The target is a DUF2141 domain-containing protein from Ferrimonas.

Target sequence: MTKQTLGLTLSALLLSLPAKSADLTISVNELRNQQGSLLLALFDNPKAYDNLDEKGAVASLALRPMIGGNTVTLRDLPPGQYVITALHDENRNEQLDTNKRGFPIEGYGYSRNAGALETPKFSEAAFSLTPGNATESIKLIYIK

Starting minibinder sequence: RLRVEFEFVVEGETFPFPADLDSDDDGNPVFDEASVEALISEFRERFPDSEEAEQAIDQLEFFRRRRR

A model of the two together, with the target as the first chain:
Amino acid sequence: MTKQTLGLTLSALLLSLPAKSADLTISVNELRNQQGSLLLALFDNPKAYDNLDEKGAVASLALRPMIGGNTVTLRDLPPGQYVITALHDENRNEQLDTNKRGFPIEGYGYSRNAGALETPKFSEAAFSLTPGNATESIKLIYIK
Amino acid sequence: RLRVEFEFVVEGETFPFPADLDSDDDGNPVFDEASVEALISEFRERFPDSEEAEQAIDQLEFFRRRRR
Repeated sequence: MTKQTLGLTLSALLLSLPAKSADLTISVNELRNQQGSLLLALFDNPKAYDNLDEKGAVASLALRPMIGGNTVTLRDLPPGQYVITALHDENRNEQLDTNKRGFPIEGYGYSRNAGALETPKFSEAAFSLTPGNATESIKLIYIK
Repeated sequence: RLRVEFEFVVEGETFPFPADLDSDDDGNPVFDEASVEALISEFRERFPDSEEAEQAIDQLEFFRRRRR
């Protein structure tokens, strides 16, 4: 394999200079059951994130929740700063129920596994998406 | 539109399923209906007793139910 020739594809090597786009694989784990819907959203805008404004999200997706794992790949994203939100709407009533203290009583999670008892700021949950392939793994939290 | 890809693993075999995310309010993937029917049929024919196949079918049916 030469080369011209060199089987190297140093290409890859070299000629694989970072593309201007990125692929993002989102994996959501630790669901407590498979009821309802798993709602994912991707934000690149702190204001839209702060308001949980689905129309301001880069992407939103509803999945059937699976305990064995929930994985999806988003293709051709611009590099940048992003936050992923995940909500497990167990009741299928399309309403996010909260306890008396205002916390969701259904599962939730954020990129970088940010936040525990309160919603993280964009900067706390944000990760940098660089050209190439990236993976973010989110573990859901349920508060009773 | 944003391209999205799902992967179903059934009995050790990987089945990619490409779709697009619309900019509508629901987060419902846009896909080719004939491709969904073909994939469901393949799961039922090749893996009739597989729990993994039934879960994949359930995911595909979930997507179909949520389309406009």

Every structure and every effect on binding described here was predicted by computation, not measured in an experiment.

The first candidate changed the binder's arginine 3 to phenylalanine, glutamine 59 to arginine and phenylalanine 62 to methionine. It ranked far lower than the starting design. Phe3 kept the backbone hydrogen bond to the target's Arg75 but gave up a salt bridge to its Asp76. Met62 no longer reached the target's Ala62, and the binder's Asp58 lost its salt bridge to the target's Arg64. Arg59 added contacts with the target's Met66 and Asn70, apparently too little to compensate.

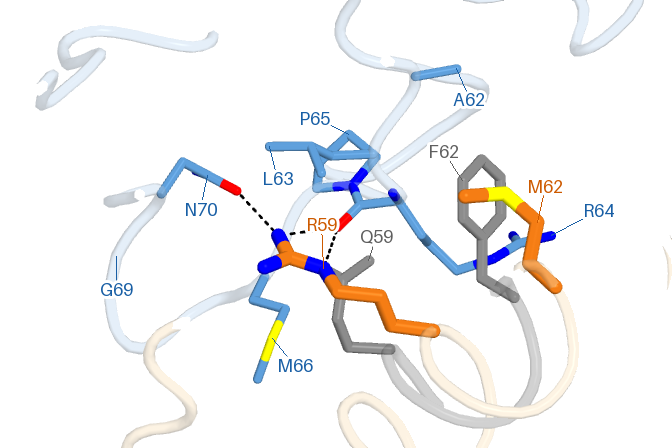
Glutamine 59 to arginine and phenylalanine 62 to methionine near the target's Leu63, Arg64 and Met66, with old side chains gray, new ones orange and target residues blue. Dashes in these pictures mark polar contacts in a single prediction; the description keeps to bonds found in a majority of the models.

Changing valine 4 to isoleucine, glutamate 5 to aspartate and arginine 65 to tyrosine also ranked far lower. Asp5 preserved the salt bridge to the target's Arg75, but the binder shifted. Its Ile4 and Tyr65 met the target's Leu61, while its Phe6 and Leu21 left that residue. Even conservative edits can accompany a changed fit.

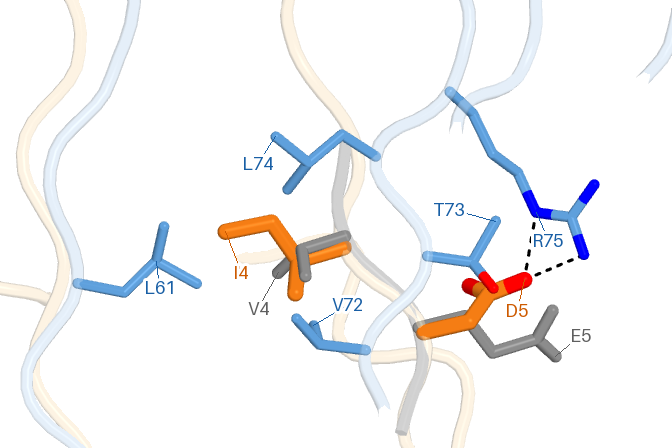
Glutamate 5 to aspartate and valine 4 to isoleucine beside the target's Leu61, Leu74 and Arg75.

A single edit, valine 4 to alanine, ranked higher and became the working design. In the binder's first strand, Val4 had rested against the target's Val72 and Leu74, whereas Ala4 only grazed that stretch. Less contact was better here, perhaps because a small side chain let the two paired strands settle together more easily.

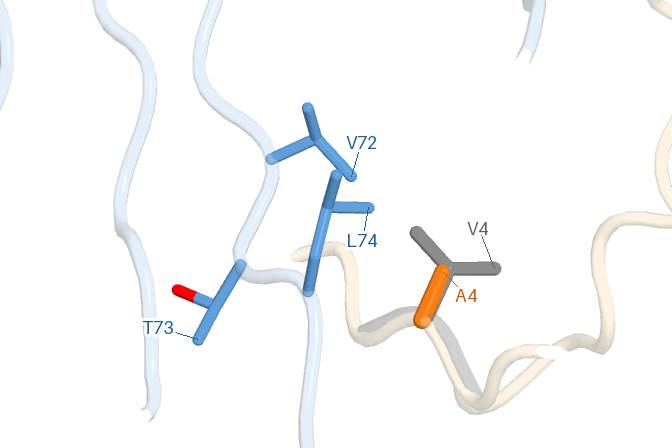
Valine 4 to alanine opposite the target's Val72, Thr73 and Leu74.

The next candidate took alanine 19 to phenylalanine and glycine 27 to asparagine. It ranked higher still, and both edits were carried forward. Ala19, in the second strand, had made no lasting contact, but the phenylalanine ring reached the target's hydrophobic Leu61. In the third strand, Asn27 traded glycine's backbone bond with the target's Ala62 for a hydrogen bond to its Ser60. The binder's Glu7 also gained a backbone bond to the target's Thr71, extending the strand pairing. Either edit could have driven the gain.

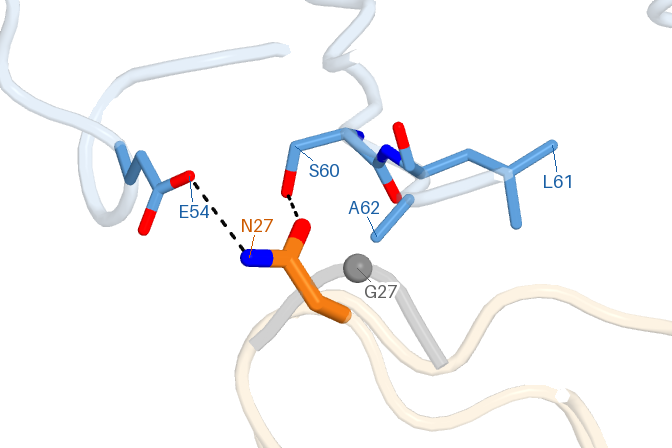
Glycine 27 to asparagine near the target's Ser60, Leu61 and Ala62.

With arginine 3 to glutamine, serine 23 to asparagine and glutamine 59 to glutamate, the design ranked lower. Gln3 lost the salt bridge to the target's Asp76, and Asn23 merely brushed its Val58. Glu59 lost contact with the target's Leu63 and the hydrogen bond to the backbone of its Arg64. Glutamine's amide can donate such a bond, while a charged carboxylate cannot.

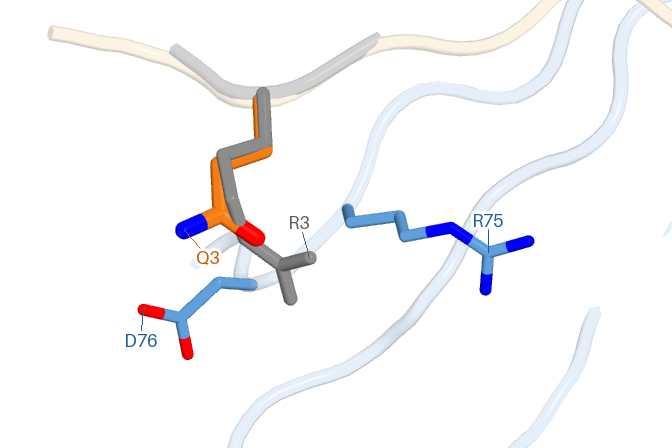
Arginine 3 to glutamine beside the target's Arg75 and Asp76.

Phenylalanine 6 to valine, asparagine 27 to aspartate and phenylalanine 63 to isoleucine together ranked lower than the working design. Phe6 had spanned the target's Leu63, Met66 and Val72, but the shorter valine reached only Leu63. Asp27 still bonded to the target's Ser60, yet put a negative charge near its Glu54. Both were plausible costs, whereas Ile63 maintained contact with the target's Leu63.

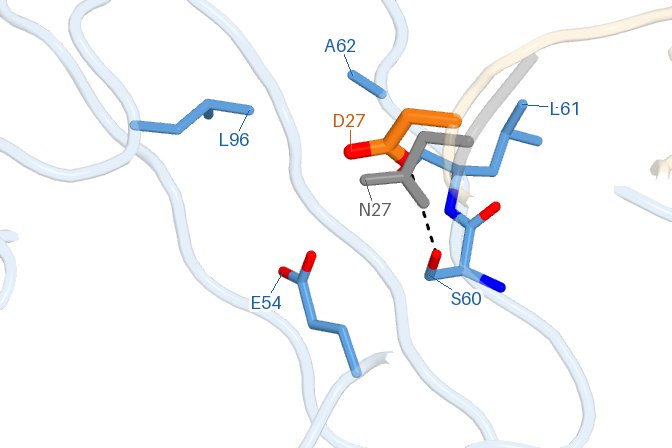
Asparagine 27 to aspartate near the target's Glu54 and Ser60.

Another candidate combined glutamate 5 to leucine, phenylalanine 6 to histidine and serine 23 to threonine, and ranked far lower. It could not be placed reliably on the target, so its contacts were unknown. Leucine could not replace Glu5's salt bridge to the target's Arg75, and the more polar histidine probably suited Phe6's hydrophobic surroundings poorly.

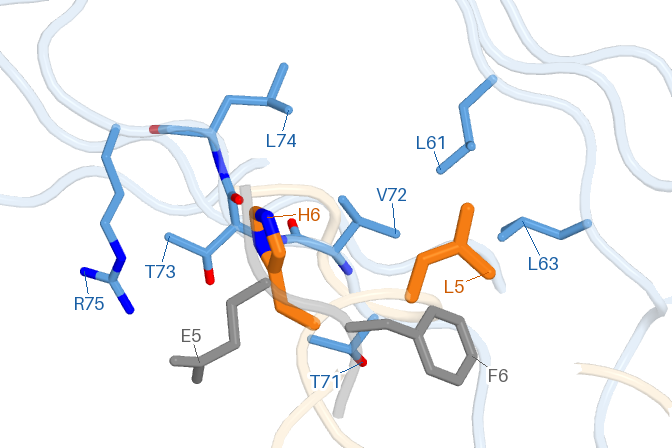
Phenylalanine 6 to histidine and glutamate 5 to leucine, laid onto the earlier pose by the target's Leu63, Val72 and Arg75.

Arginine 3 to serine, glutamate 5 to arginine and phenylalanine 6 to valine likewise ranked far lower. Again no dependable binding mode emerged. The edits removed both of the first strand's salt-bridging side chains, shrank a hydrophobic anchor and, in the old arrangement, would have set a positive charge against the target's Arg75.

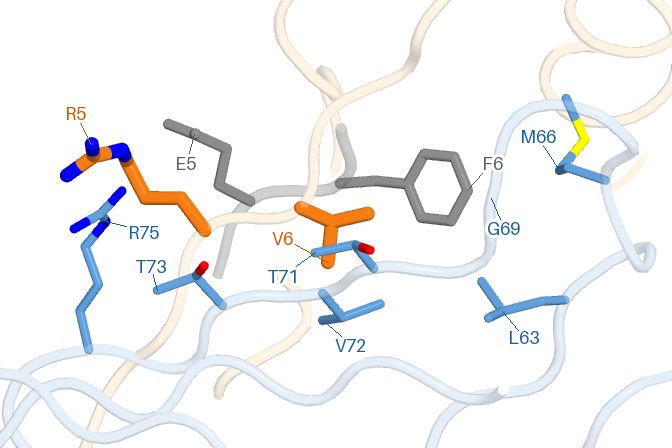
Phenylalanine 6 to valine and glutamate 5 to arginine, laid onto the earlier pose by the target's Leu63, Val72 and Arg75.

When alanine 4 went to lysine and glutamine 55 to arginine, the candidate ranked far lower. The binder docked differently, with Lys4 against the target's Val58 and bonded to the backbone of its Asp76. Arg55, in the second helix, stayed by the target's Met66 but lacked Gln55's hydrogen bond to the backbone of its Ile67. A long, charged residue at position 4 may not have fitted the original pairing.

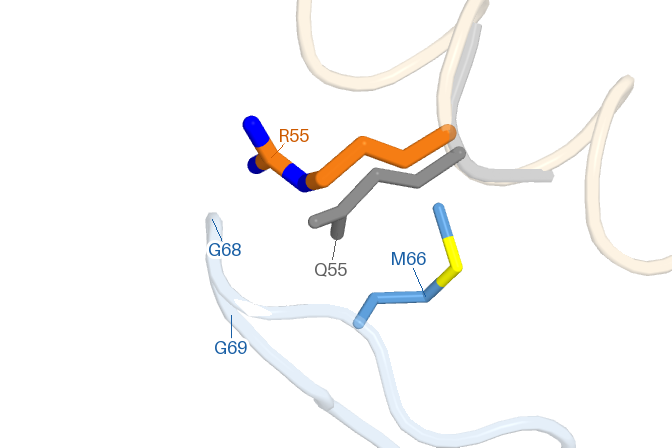
Glutamine 55 to arginine near the target's Met66 and Gly68, with the old binder laid onto the new pose.

Alanine 4 to isoleucine, glutamate 7 to lysine and glutamate 52 to aspartate gave a candidate that ranked far lower. Ile4 leaned on the target's Leu74, but Lys7 lost the backbone bond to its Thr71, and Asp52 made no sustained contact. The binder's Phe6 and Phe8 also left the target's Met66. Bulk at position 4 may have loosened the far end of the strand, though the other edits could have contributed.

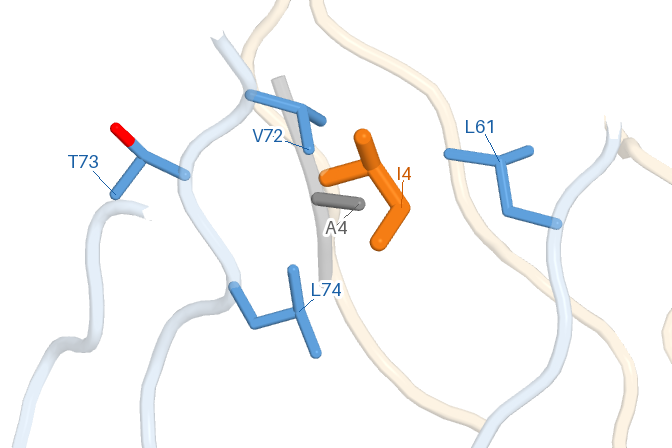
Alanine 4 to isoleucine opposite the target's Val72 and Leu74.

Next came aspartate 26 to tyrosine, glutamate 51 to aspartate and glutamine 55 to valine, which ranked far lower. From its loop, Tyr26 reached the target's Leu39, Glu54, Ser60 and Leu61, but the neighboring Asn27 lost its hold on Ser60. The shorter Asp51 and Val55 both let go of the target's Ile67. New aromatic contacts seemingly could not offset these losses.

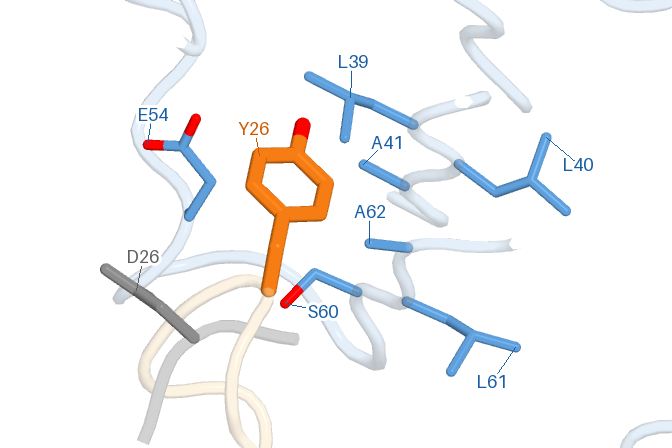
Aspartate 26 to tyrosine near the target's Leu39, Glu54, Ser60 and Leu61, with the old binder laid onto the new pose.

A candidate with leucine 21 to isoleucine, valine 36 to leucine and arginine 67 to serine ranked higher, and became the working design. Leu21 had only skimmed the target, whereas Ile21 settled against its Ala59. The binder's Phe19 took over contact with the target's Val72 from Phe6. Positions 36 and 67 had no lasting target contact before or after, so a snugger second strand was a plausible cause, though not an isolated one.

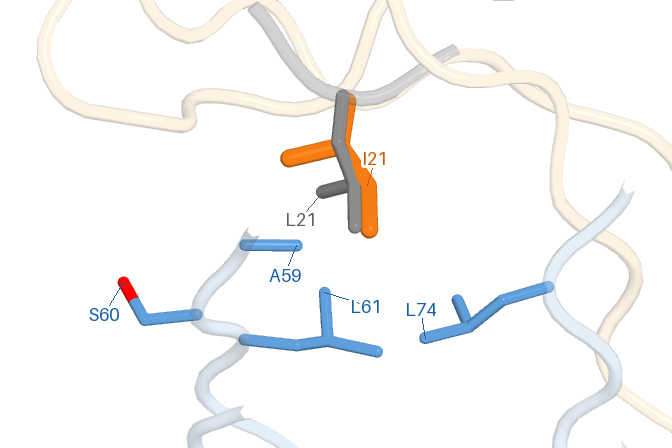
Leucine 21 to isoleucine by the target's Ala59, Ser60 and Leu61.

Glutamate 5 to tryptophan, phenylalanine 6 to methionine and phenylalanine 62 to tryptophan ranked lower. Trp5 lay against the target's Thr73 and Arg75 but could form no salt bridge. Met6 touched the target's Val72 in place of its Leu63 and Met66. Trp62 kept the old contacts and added the target's Ser37, so the first-strand edits were the likelier cost.

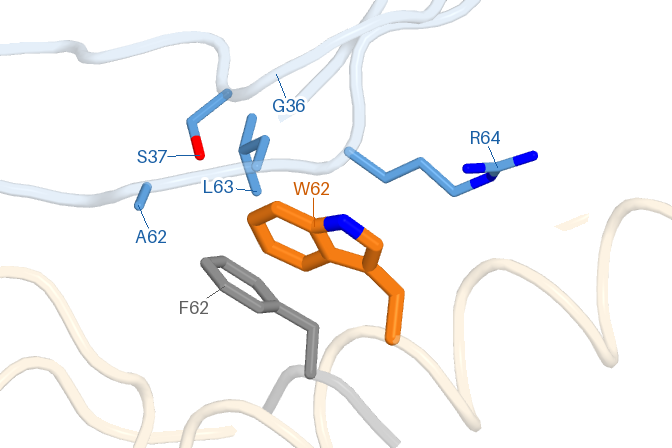
Phenylalanine 62 to tryptophan beside the target's Ser37, Ala62, Leu63 and Arg64.

On its own, glutamine 59 to phenylalanine ranked about level with the working design and was not kept. The ring still covered the target's Leu63, Arg64 and Met66, without the hydrogen bond to Arg64's backbone. That bond appeared dispensable when a hydrophobic side chain filled the space.

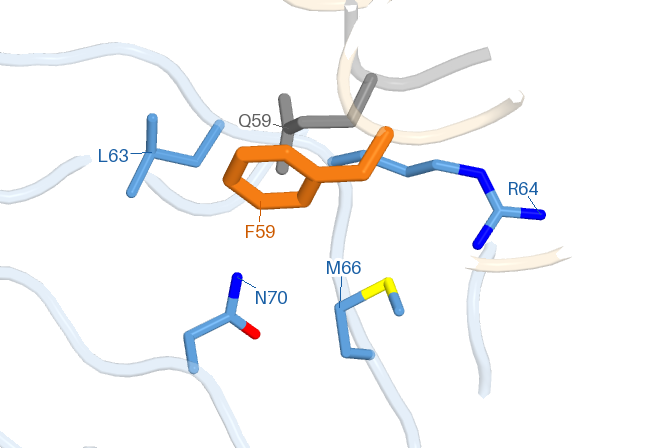
Glutamine 59 to phenylalanine by the target's Leu63, Arg64 and Met66.

The candidate carrying arginine 3 to proline, glutamate 52 to glutamine and phenylalanine 63 to isoleucine ranked far lower. Its position on the target was too uncertain to assign contacts. Proline was the main suspect: it lacks the backbone NH used in strand pairing, and could not replace Arg3's salt bridge to the target's Asp76.

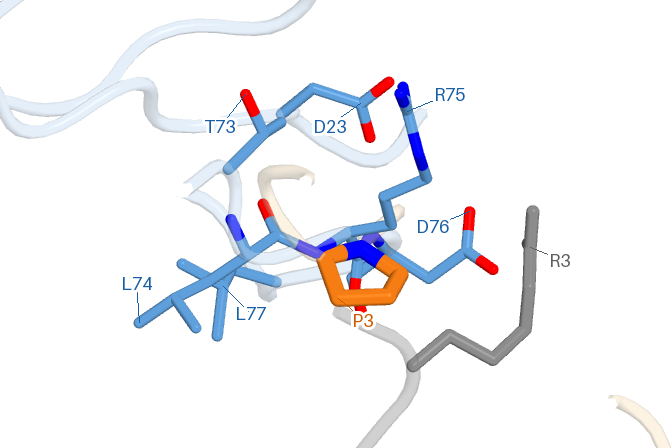
Arginine 3 to proline, laid onto the earlier pose beside the target's Arg75 and Asp76.

Asparagine 27 to tryptophan left the ranking about the same, and the working design stood. Trp27 exchanged the hydrogen bond to the target's Ser60 for one to the backbone of its Glu54, and spread across its Val58, Ala59 and Ser60. The site had room for a large ring, with no evident benefit.

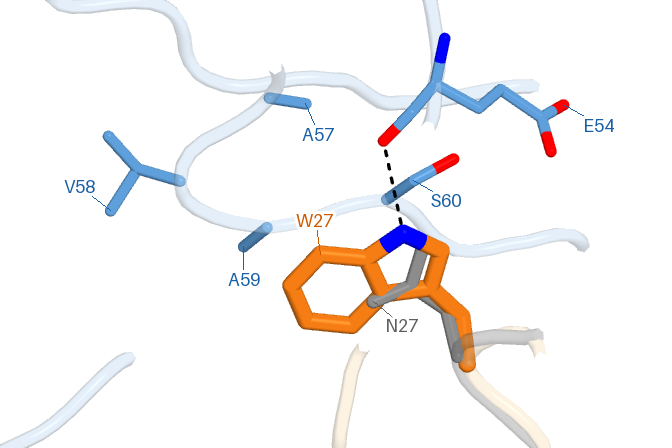
Asparagine 27 to tryptophan near the target's Glu54, Val58, Ala59 and Ser60.

Pairing alanine 4 to valine with glutamate 5 to proline ranked far lower. The model found no convincing placement. Valine reversed an earlier gain, while proline removed the charge facing the target's Arg75 and probably broke the backbone pairing with its Thr73.

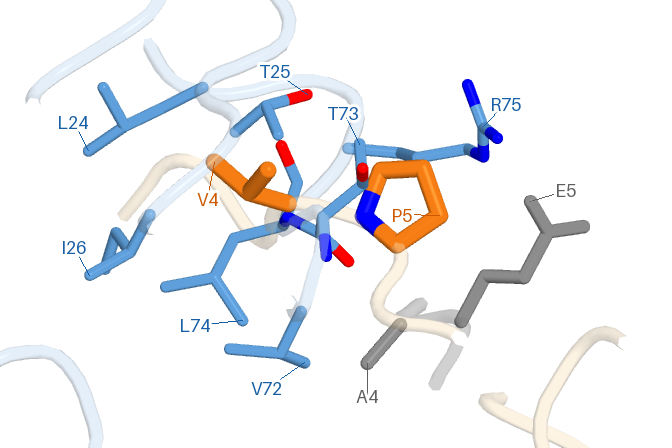
Alanine 4 to valine and glutamate 5 to proline, laid onto the earlier pose by the target's Thr73, Leu74 and Arg75.

Glutamine 59 to glutamate, this time alone, ranked lower. Although the target's Arg64 offered an opposite charge, no salt bridge to Glu59 appeared, and both the hydrogen bond to Arg64's backbone and the contact with the target's Leu63 were lost. Phenylalanine had given up the same bond without penalty, so the lost Leu63 contact, or a charge beside hydrophobic residues, was the likelier explanation.

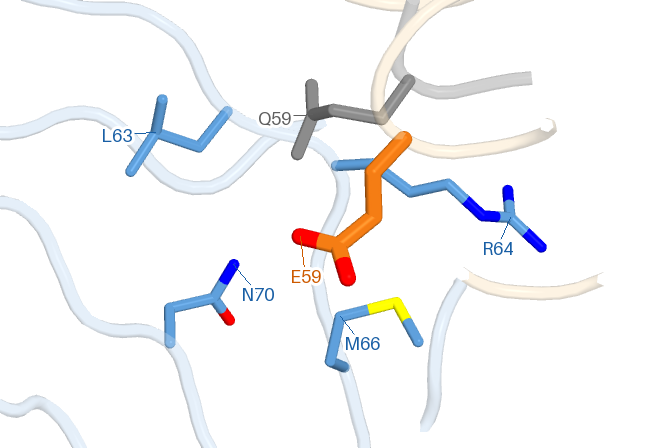
Glutamine 59 to glutamate by the target's Leu63, Arg64 and Met66.

The best design overall carried Ala4, Phe19, Ile21, Asn27, Leu36 and Ser67. It ranked far higher than the start, with a confidently predicted interface.

Final sequence: RLRAEFEFVVEGETFPFPFDIDSDDDNNPVFDEASLEALISEFRERFPDSEEAEQAIDQLEFFRRRSR

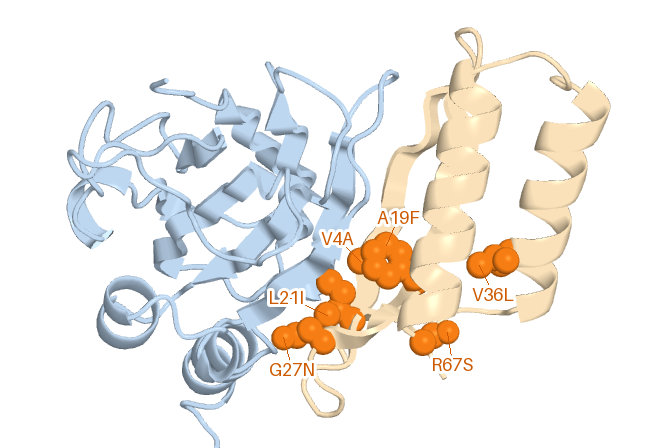
The final complex, with the target pale blue, the binder pale orange and side chains that differ from the start as orange spheres.

The predictions favored a binder strand paired with the target's Thr71, Thr73 and Arg75. Along it, they favored Arg3 and Glu5 for salt bridges to the target's Asp76 and Arg75, a small residue at position 4, and phenylalanine at position 6 against the target's Leu63 and Met66. Hydrophobic Phe19 and Ile21 suited the target's Ala59, Leu61 and Val72, while binder position 27 accepted neutral asparagine or tryptophan. On the second helix, the best design used Glu51 and Gln55 at the target's Ile67, Asp58 against its Arg64, a neutral residue at position 59, and Phe62 and Phe63 over its Leu63.

The predictions argued against negative charge at binder position 59 and, less directly because those edits came in groups, at position 27. With the same caution, they argued against proline in the pairing strand, long side chains at position 4, and giving up that strand's salt bridges or Gln55's hydrogen bond for extra contact elsewhere.